Predicted effects of single changes in a nanobody against a peroxiredoxin from Saccharibacter

The target is a peroxiredoxin from Saccharibacter, and the binder is a nanobody whose residues are numbered sequentially along the chain, not by an antibody scheme.

Target sequence: MSVLMYDVGITLSDCSWERHHHAFTLACSFLALNRSVLIFAGGRSVLTLSEKMEGLDGALSDDLLKARQIPSLRELRDAIISLGGAFMACETGMKMAGLSSDDLMAGIRVRGMVSFLTEVGSHPIMTL

Starting binder sequence: EVQLVESGGGLVQAGGSLRLSCVASGITVEDRFLAWYRQPPGNERDWVATIYKSLKLYADSVKGRFTVSRDNAKNTLYLQMNSLEPEDTATYYCWDYQNKIWGQGTLVTVSS

Folding the sequences together gives this model.
Amino acid sequence: MSVLMYDVGITLSDCSWERHHHAFTLACSFLALNRSVLIFAGGRSVLTLSEKMEGLDGALSDDLLKARQIPSLRELRDAIISLGGAFMACETGMKMAGLSSDDLMAGIRVRGMVSFLTEVGSHPIMTL
Amino acid sequence: EVQLVESGGGLVQAGGSLRLSCVASGITVEDRFLAWYRQPPGNERDWVATIYKSLKLYADSVKGRFTVSRDNAKNTLYLQMNSLEPEDTATYYCWDYQNKIWGQGTLVTVSS
């Protein structure tokens, strides 16, 4: 079985809730069009991959999201995984955020940037 | 076993409206990534719309005219089609991304 190569890579490096909401919507859109996606969470972006998903800047409340029919960031993350998209948590980002592997949702690989580049290959990479 | 059954197709005049249904069994539409596609006569299947919970995505050709929605109590996915054009003539299919299952399709013909 050959190594699966993703059609597009997305990398993020901060803890902005709104930027991640946009980026995860973009990832869902790629997947809806049958393009595979790998997301590399650098820096404090790794907080979006934790079970608690806490510490994000500018998060809108769950009540507001429901009232305005906006999917939560957790819902978008779950959709990405359900459609075969993938996440990598940056090793250095874990240290910066004070997270251990036990803090992450199940199945998230903790890797460096080179692993991300290897699995995207020559396909486009977007920094958001 | 997962099955998707489309209905509601038919003949409609340009400018008219039509509502398609996709009744699901073996899955629950509430928590499922689902889509509508269409296949114009003699052409490939084109993506139309996708729904997952509150997330709704549309092809540019149908934005503002088509609305995807679901009724969880009836386990049914809908496509409301307004301001229909002859170019919307196609067999419409629903699609379950996870199980990679198509429905059997429902024909929509838009006359000028």

Nothing here was measured: the structures come from a prediction model, and each effect reported rests on how that model rates the interface.

The first step puts arginine in place of Ser54, in the binder's CDR2. In the starting design, which is the first baseline, this small serine sits against the target's loop residues Gln69, Ile70 and Pro71. The arginine variant is expected to be a stronger binder and becomes the new baseline. Arg54 keeps those loop contacts and extends to the target's Lys66. Its side chain also hydrogen-bonds to the backbone of Ile70 and forms a salt bridge with Glu75. The likely reason is its length and positive charge, which let it pair with an acidic residue that serine did not reach.

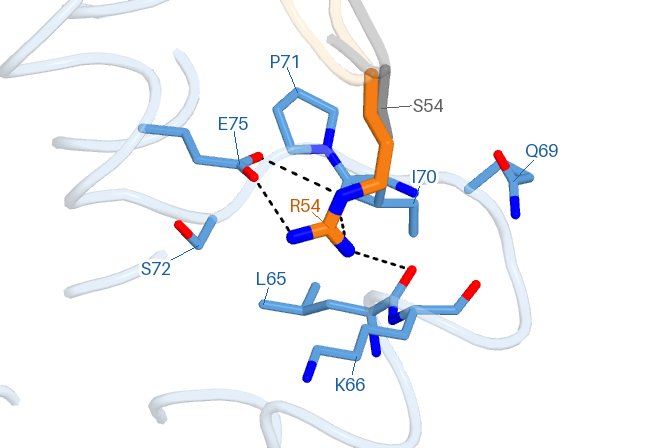
Arginine in place of the binder's Ser54, near the target's Gln69, Ile70, Pro71 and Glu75, with the old side chain gray, the new one orange and the target's residues blue. Dashes in these pictures mark polar contacts in a single prediction; a bond that most other predictions lack is treated as absent in the text.

The next step places aspartate in place of Leu57, also in CDR2. The leucine rests on the target's Ser29, a helix residue. With aspartate, the design ranks far lower, so Leu57 stays. The model no longer settles on a reliable arrangement of the two proteins, and no new contacts can be read. Aspartate swaps a nonpolar side chain for a charged one, which may be part of the cause, but the modest contact with Ser29 does not explain so large a drop.

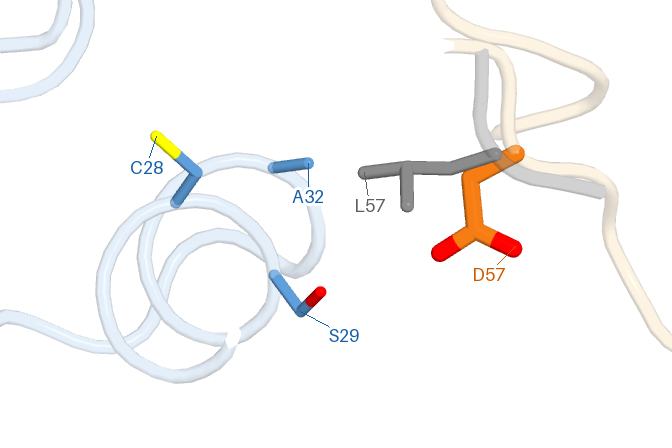
Aspartate in place of the binder's Leu57, with the target's Cys28, Ser29 and Ala32.

Arginine in place of Phe33 is the change in the third step. Phe33 belongs to CDR1, and its ring lies against Ala79 and Leu83 on a helix of the target. The variant is expected to be a much weaker binder, and the baseline is unchanged. Its predicted placement on the target is too uncertain to assign contacts to Arg33. A plausible reason is that a charged side chain is a poor substitute for an aromatic ring beside nonpolar alanine and leucine.

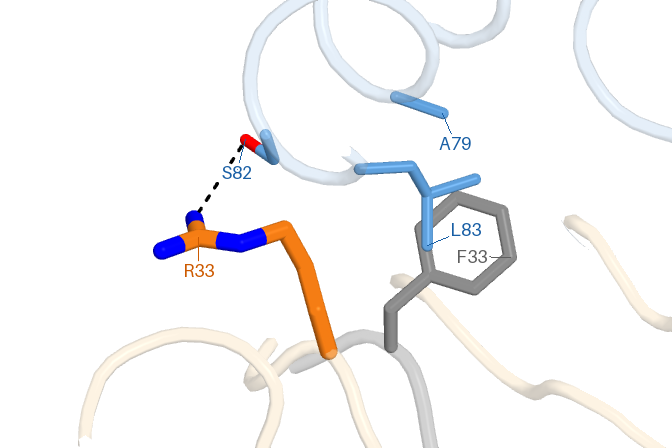
Arginine in place of the binder's Phe33, with the target's Ala79, Ser82 and Leu83.

The fourth step turns to CDR3, with arginine in place of Tyr97. The tyrosine packs against the target's Ala32 and Leu83, and its side chain hydrogen-bonds to the backbone of Ala32. The arginine variant ranks lower than the baseline and is not kept. Arg97 still touches Leu83 and hydrogen-bonds to Asn34 and to the backbone of Leu83, but its contact with Ala32 is gone.

Other binder residues shift too. Trp47 gains contact with the target's Ala32 and Tyr52 with Asp78, while Tyr37 loses its hydrogen bond to Asn34, Thr50 its contact with Ala32, and Arg54 its contact with Gln69. The new polar contacts apparently do not make up for what the tyrosine and its neighbors provided.

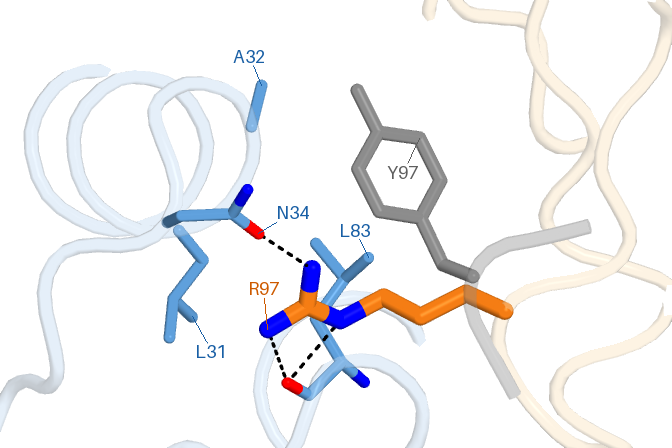
Arginine in place of the binder's Tyr97, with the target's Leu31, Ala32, Asn34 and Leu83.

Position 57 returns in the fifth step, now with tyrosine in place of Leu57. The leucine's contact is still with the target's Ser29. This design, too, is expected to be a far weaker binder, and leucine is retained. The model offers no dependable pose from which to read Tyr57's contacts. Tyrosine is larger than leucine and carries a polar hydroxyl, so a poor fit is possible, though the known contact is too slight to settle the matter.

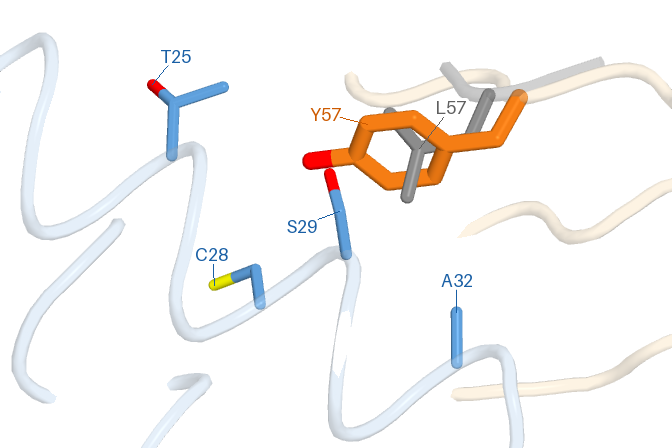
Tyrosine in place of the binder's Leu57, with the target's Thr25, Cys28, Ser29 and Ala32.

In the sixth step, tyrosine takes the place of Lys53 in CDR2. The lysine lies against the target's Glu75, the same acidic residue that Arg54 pairs with. The tyrosine variant ranks far below the baseline, which therefore keeps its lysine. How Tyr53 would meet the target is left unresolved by the prediction. The loss of a positive charge next to a glutamate is the simplest explanation, and it remains an inference from one substitution.

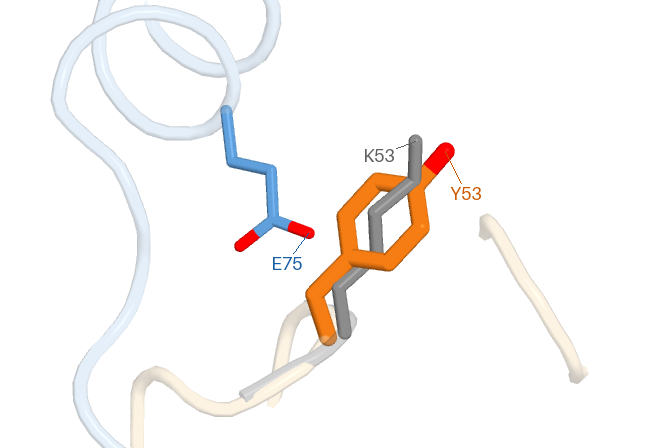
Tyrosine in place of the binder's Lys53, with the target's Glu75.

The seventh step has asparagine in place of Tyr52, another CDR2 residue. In the baseline, Tyr52 packs on the target's Ala79, on the helix that Phe33 also meets. The asparagine design is expected to be a much weaker binder, so the change is dropped. No confident position on the target emerges for it. Asparagine is smaller, more polar and has no aromatic ring, so it probably covers Ala79 less well.

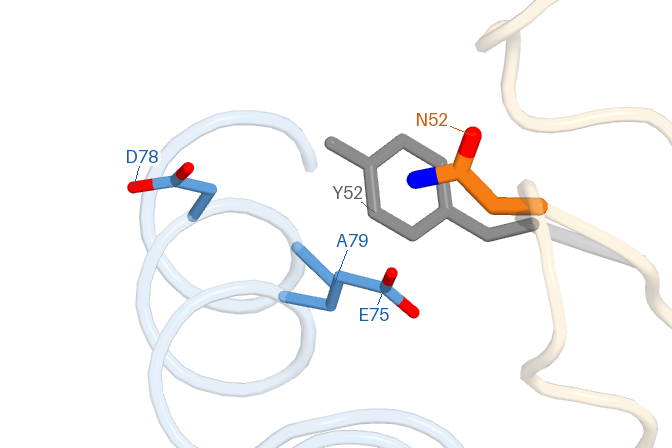
Asparagine in place of the binder's Tyr52, with the target's Glu75, Asp78 and Ala79.

The eighth step sets isoleucine in place of Tyr97. The tyrosine's contacts are again its packing on the target's Ala32 and Leu83 and its side-chain hydrogen bond to the backbone of Ala32. With isoleucine the design ranks far lower, and Tyr97 stays in the baseline. The predicted complex is too uncertain to show what Ile97 touches. Isoleucine is nonpolar, but it has neither an aromatic ring nor a group that can form the hydrogen bond, and either loss could matter.

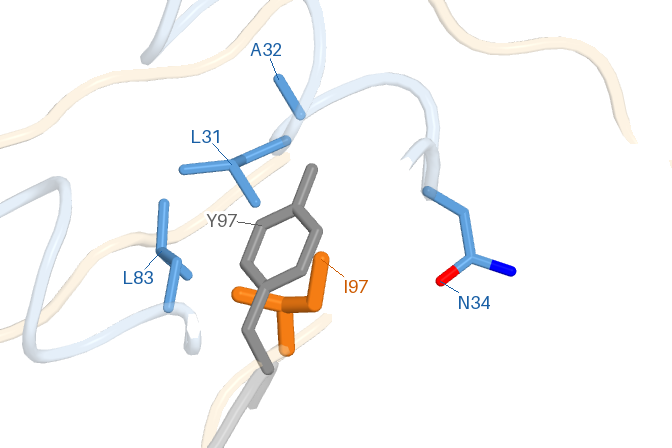
Isoleucine in place of the binder's Tyr97, with the target's Leu31, Ala32, Asn34 and Leu83.

The ninth step tries isoleucine in place of Arg54, the residue introduced earlier. That arginine touches the target's Lys66, Gln69, Ile70 and Pro71, hydrogen-bonds to the backbone of Ile70 and forms the salt bridge with Glu75. The isoleucine variant is expected to be a weaker binder, and arginine is kept. Ile54 retains contact only with Gln69 and Pro71. An uncharged side chain cannot form the salt bridge, which likely accounts for at least part of the loss.

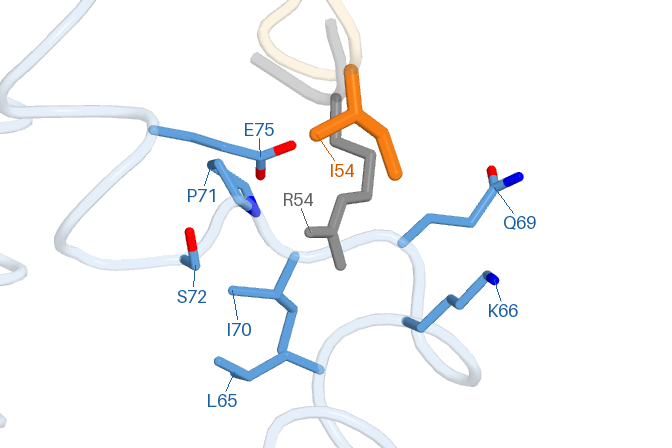
Isoleucine in place of the binder's Arg54, with the target's Lys66, Gln69, Ile70, Pro71 and Glu75.

Proline in place of the same Arg54 is the change in the tenth step, and the arginine contacts at stake are those just described. Here as well the design ranks lower, and the baseline does not move. Pro54 still rests on the target's loop at Gln69, Ile70 and Pro71, but the contact with Lys66, the hydrogen bond and the salt bridge are absent. Keeping the loop contacts is evidently not enough, which again points to the polar and charged interactions of arginine.

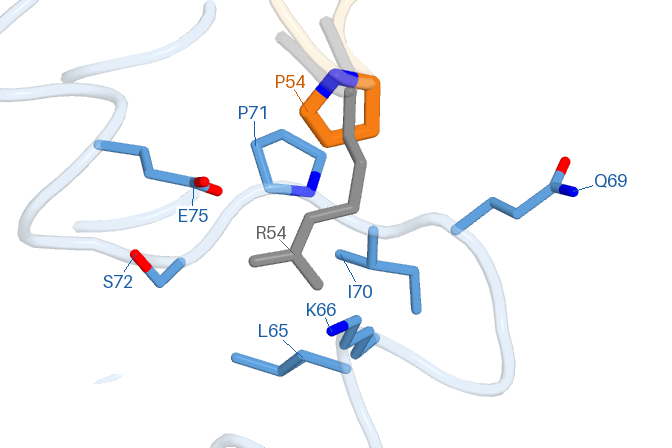
Proline in place of the binder's Arg54, with the target's Gln69, Ile70, Pro71 and Glu75.

The eleventh step brings phenylalanine in place of Leu55, in CDR2. In the current baseline, Leu55 packs against the target's Cys28, Pro71 and Leu76. The phenylalanine variant is expected to be a stronger binder and is carried forward as the new baseline, alongside Arg54. Phe55 touches the same target residues as the leucine did, so the list of contacts does not explain the gain. The larger aromatic side chain may simply cover this mostly nonpolar patch more fully.

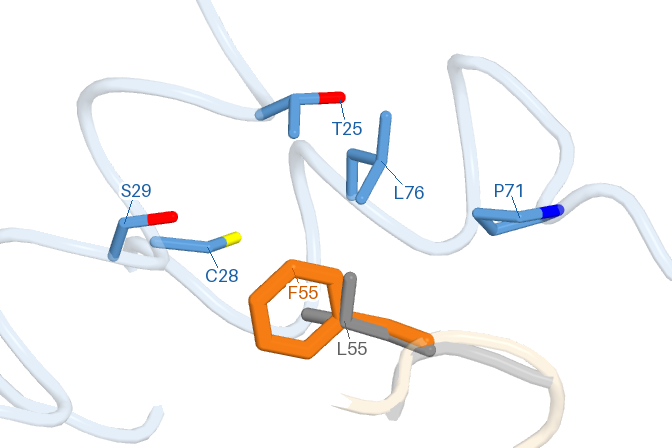
Phenylalanine in place of the binder's Leu55, with the target's Cys28, Ser29, Pro71 and Leu76.

The twelfth step puts phenylalanine in place of Tyr97. This keeps the aromatic ring and removes only the hydroxyl, the group that lets the tyrosine side chain hydrogen-bond to the backbone of the target's Ala32. The variant ranks far lower than the baseline, and the tyrosine remains. The model finds no pose it can support with confidence. Since the ring is preserved, the missing hydroxyl and its hydrogen bond are the likeliest cause.

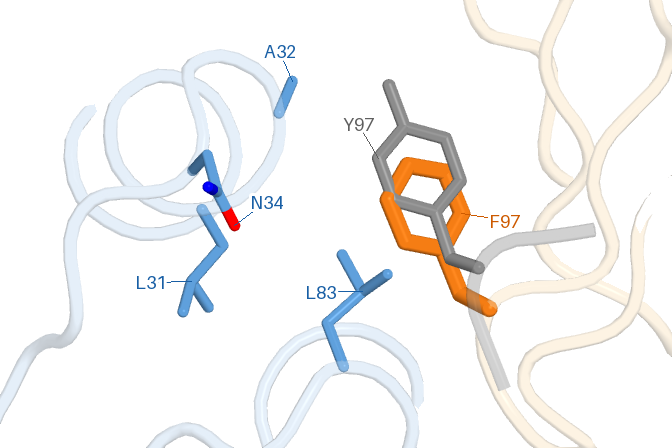
Phenylalanine in place of the binder's Tyr97, with the target's Leu31, Ala32, Asn34 and Leu83.

In the thirteenth step, glutamate stands in place of Phe33. The phenylalanine packs on the target's Ala79 and Leu83, as before. The glutamate design is expected to be a far weaker binder, and Phe33 is retained. Its placement on the target is not reliably predicted, so Glu33 has no contacts to report. Arginine at this position also ranked far lower, which suggests that charge of either sign suits this nonpolar surface badly.

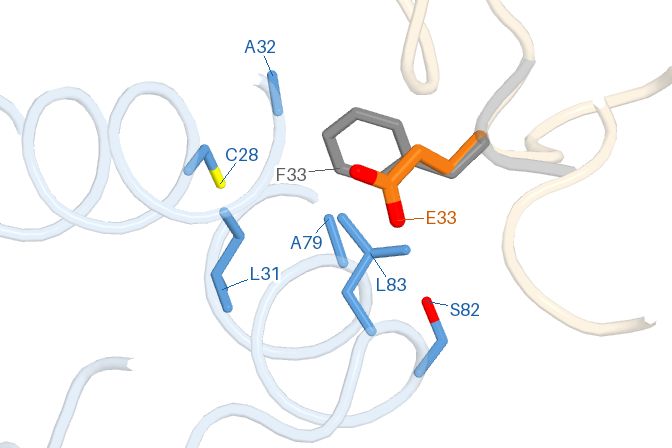
Glutamate in place of the binder's Phe33, laid onto the earlier design's pose, with the target's Ala32, Ala79, Ser82 and Leu83.

The fourteenth step has tryptophan in place of Phe33, whose contacts are the target's Ala79 and Leu83. The tryptophan variant ranks higher and becomes the new baseline, joining Arg54 and Phe55. Trp33 keeps both contacts and adds Cys28 and Ala32. Its side chain also hydrogen-bonds to Ser82 and to the backbone of Ala79. Elsewhere, the backbone of the binder's Arg54 gains a hydrogen bond to Glu75. Tryptophan is larger than phenylalanine and can hydrogen-bond through its ring, which fits the wider set of contacts.

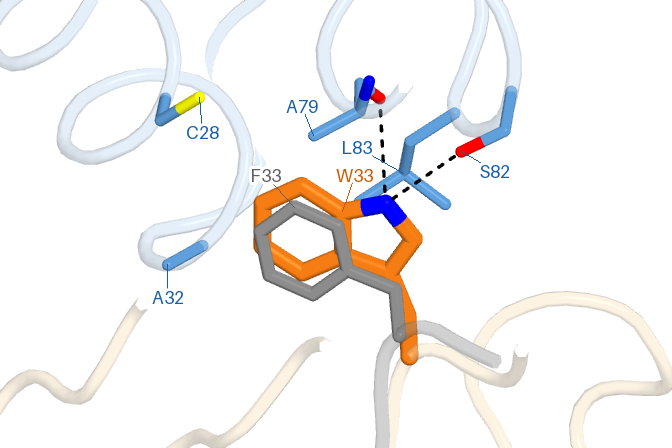
Tryptophan in place of the binder's Phe33, with the target's Cys28, Ala32, Ala79, Ser82 and Leu83.

Valine in place of Leu57 is the fifteenth step, with the leucine still resting on the target's Ser29. The valine design is expected to be a much weaker binder, and the baseline holds. Val57 makes no lasting contact with the target. Valine is nonpolar like leucine but shorter, so it may fall short of the surface, yet the size of the effect goes beyond what the contact with Ser29 explains.

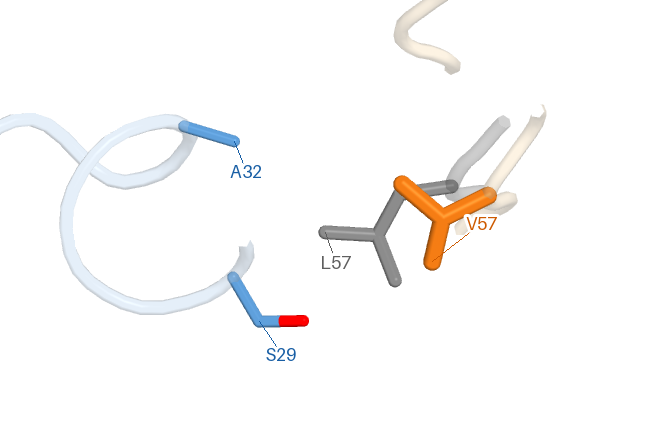
Valine in place of the binder's Leu57, with the target's Ser29 and Ala32.

The sixteenth step places methionine in place of Tyr52, which packs on the target's Ala79. The methionine variant ranks far lower, and Tyr52 stays. Once more, the prediction gives no trustworthy view of the new side chain's contacts. Methionine is nonpolar and fairly long but not aromatic. Together with the asparagine result, this suggests that the tyrosine's ring matters here.

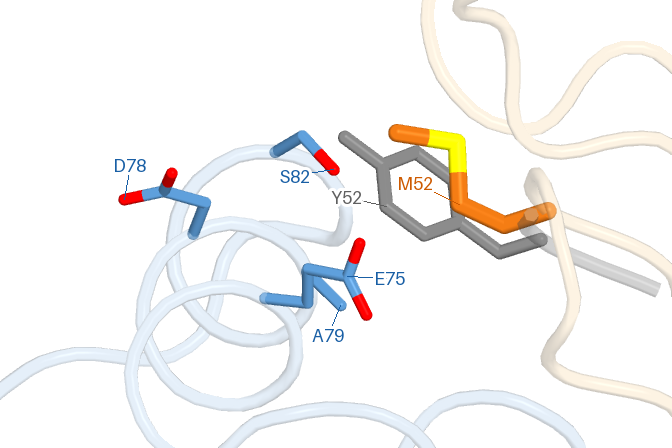
Methionine in place of the binder's Tyr52, with the target's Glu75, Asp78, Ala79 and Ser82.

The best design overall is therefore the baseline set by the tryptophan step, carrying Trp33, Arg54 and Phe55. It ranks far higher than the starting design, although its predicted interface is only moderately confident.

Final binder sequence: EVQLVESGGGLVQAGGSLRLSCVASGITVEDRWLAWYRQPPGNERDWVATIYKRFKLYADSVKGRFTVSRDNAKNTLYLQMNSLEPEDTATYYCWDYQNKIWGQGTLVTVSS

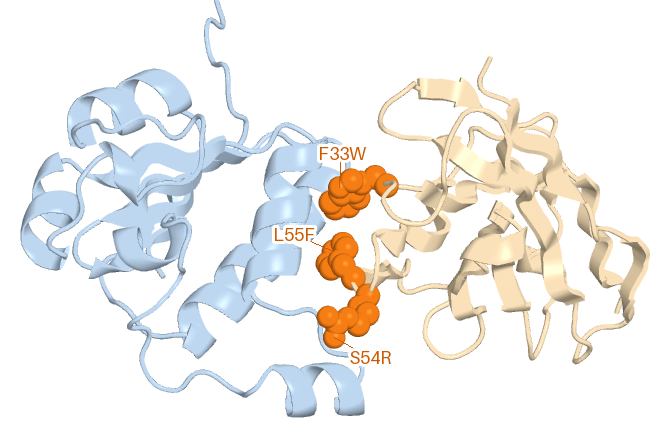
The whole final complex, with the target pale blue, the binder pale orange and the side chains that differ from the start as orange spheres.

For this target, the predictions favor a binder that covers the nonpolar helix surface with aromatic side chains and meets Glu75 with positive charge. Position 33 wants a large aromatic residue against Ala79 and Leu83, with tryptophan favored over phenylalanine and charged residues best avoided. Position 97 wants tyrosine, because both the ring and the hydroxyl that bonds to the backbone of Ala32 appear to count. Position 52 also favors tyrosine over either a small polar or a flexible nonpolar residue.

Position 54 favors arginine, which joins the loop at Ile70 to Glu75; serine, isoleucine and proline all rank lower. Lysine is preferred at position 53, though only tyrosine was tried against it. Position 55 favors phenylalanine over leucine beside Cys28 and Leu76, for reasons the contacts leave open. Leucine at position 57 is best left alone: charged, larger aromatic and shorter nonpolar replacements all rank far lower, and its contact with Ser29 does not show why.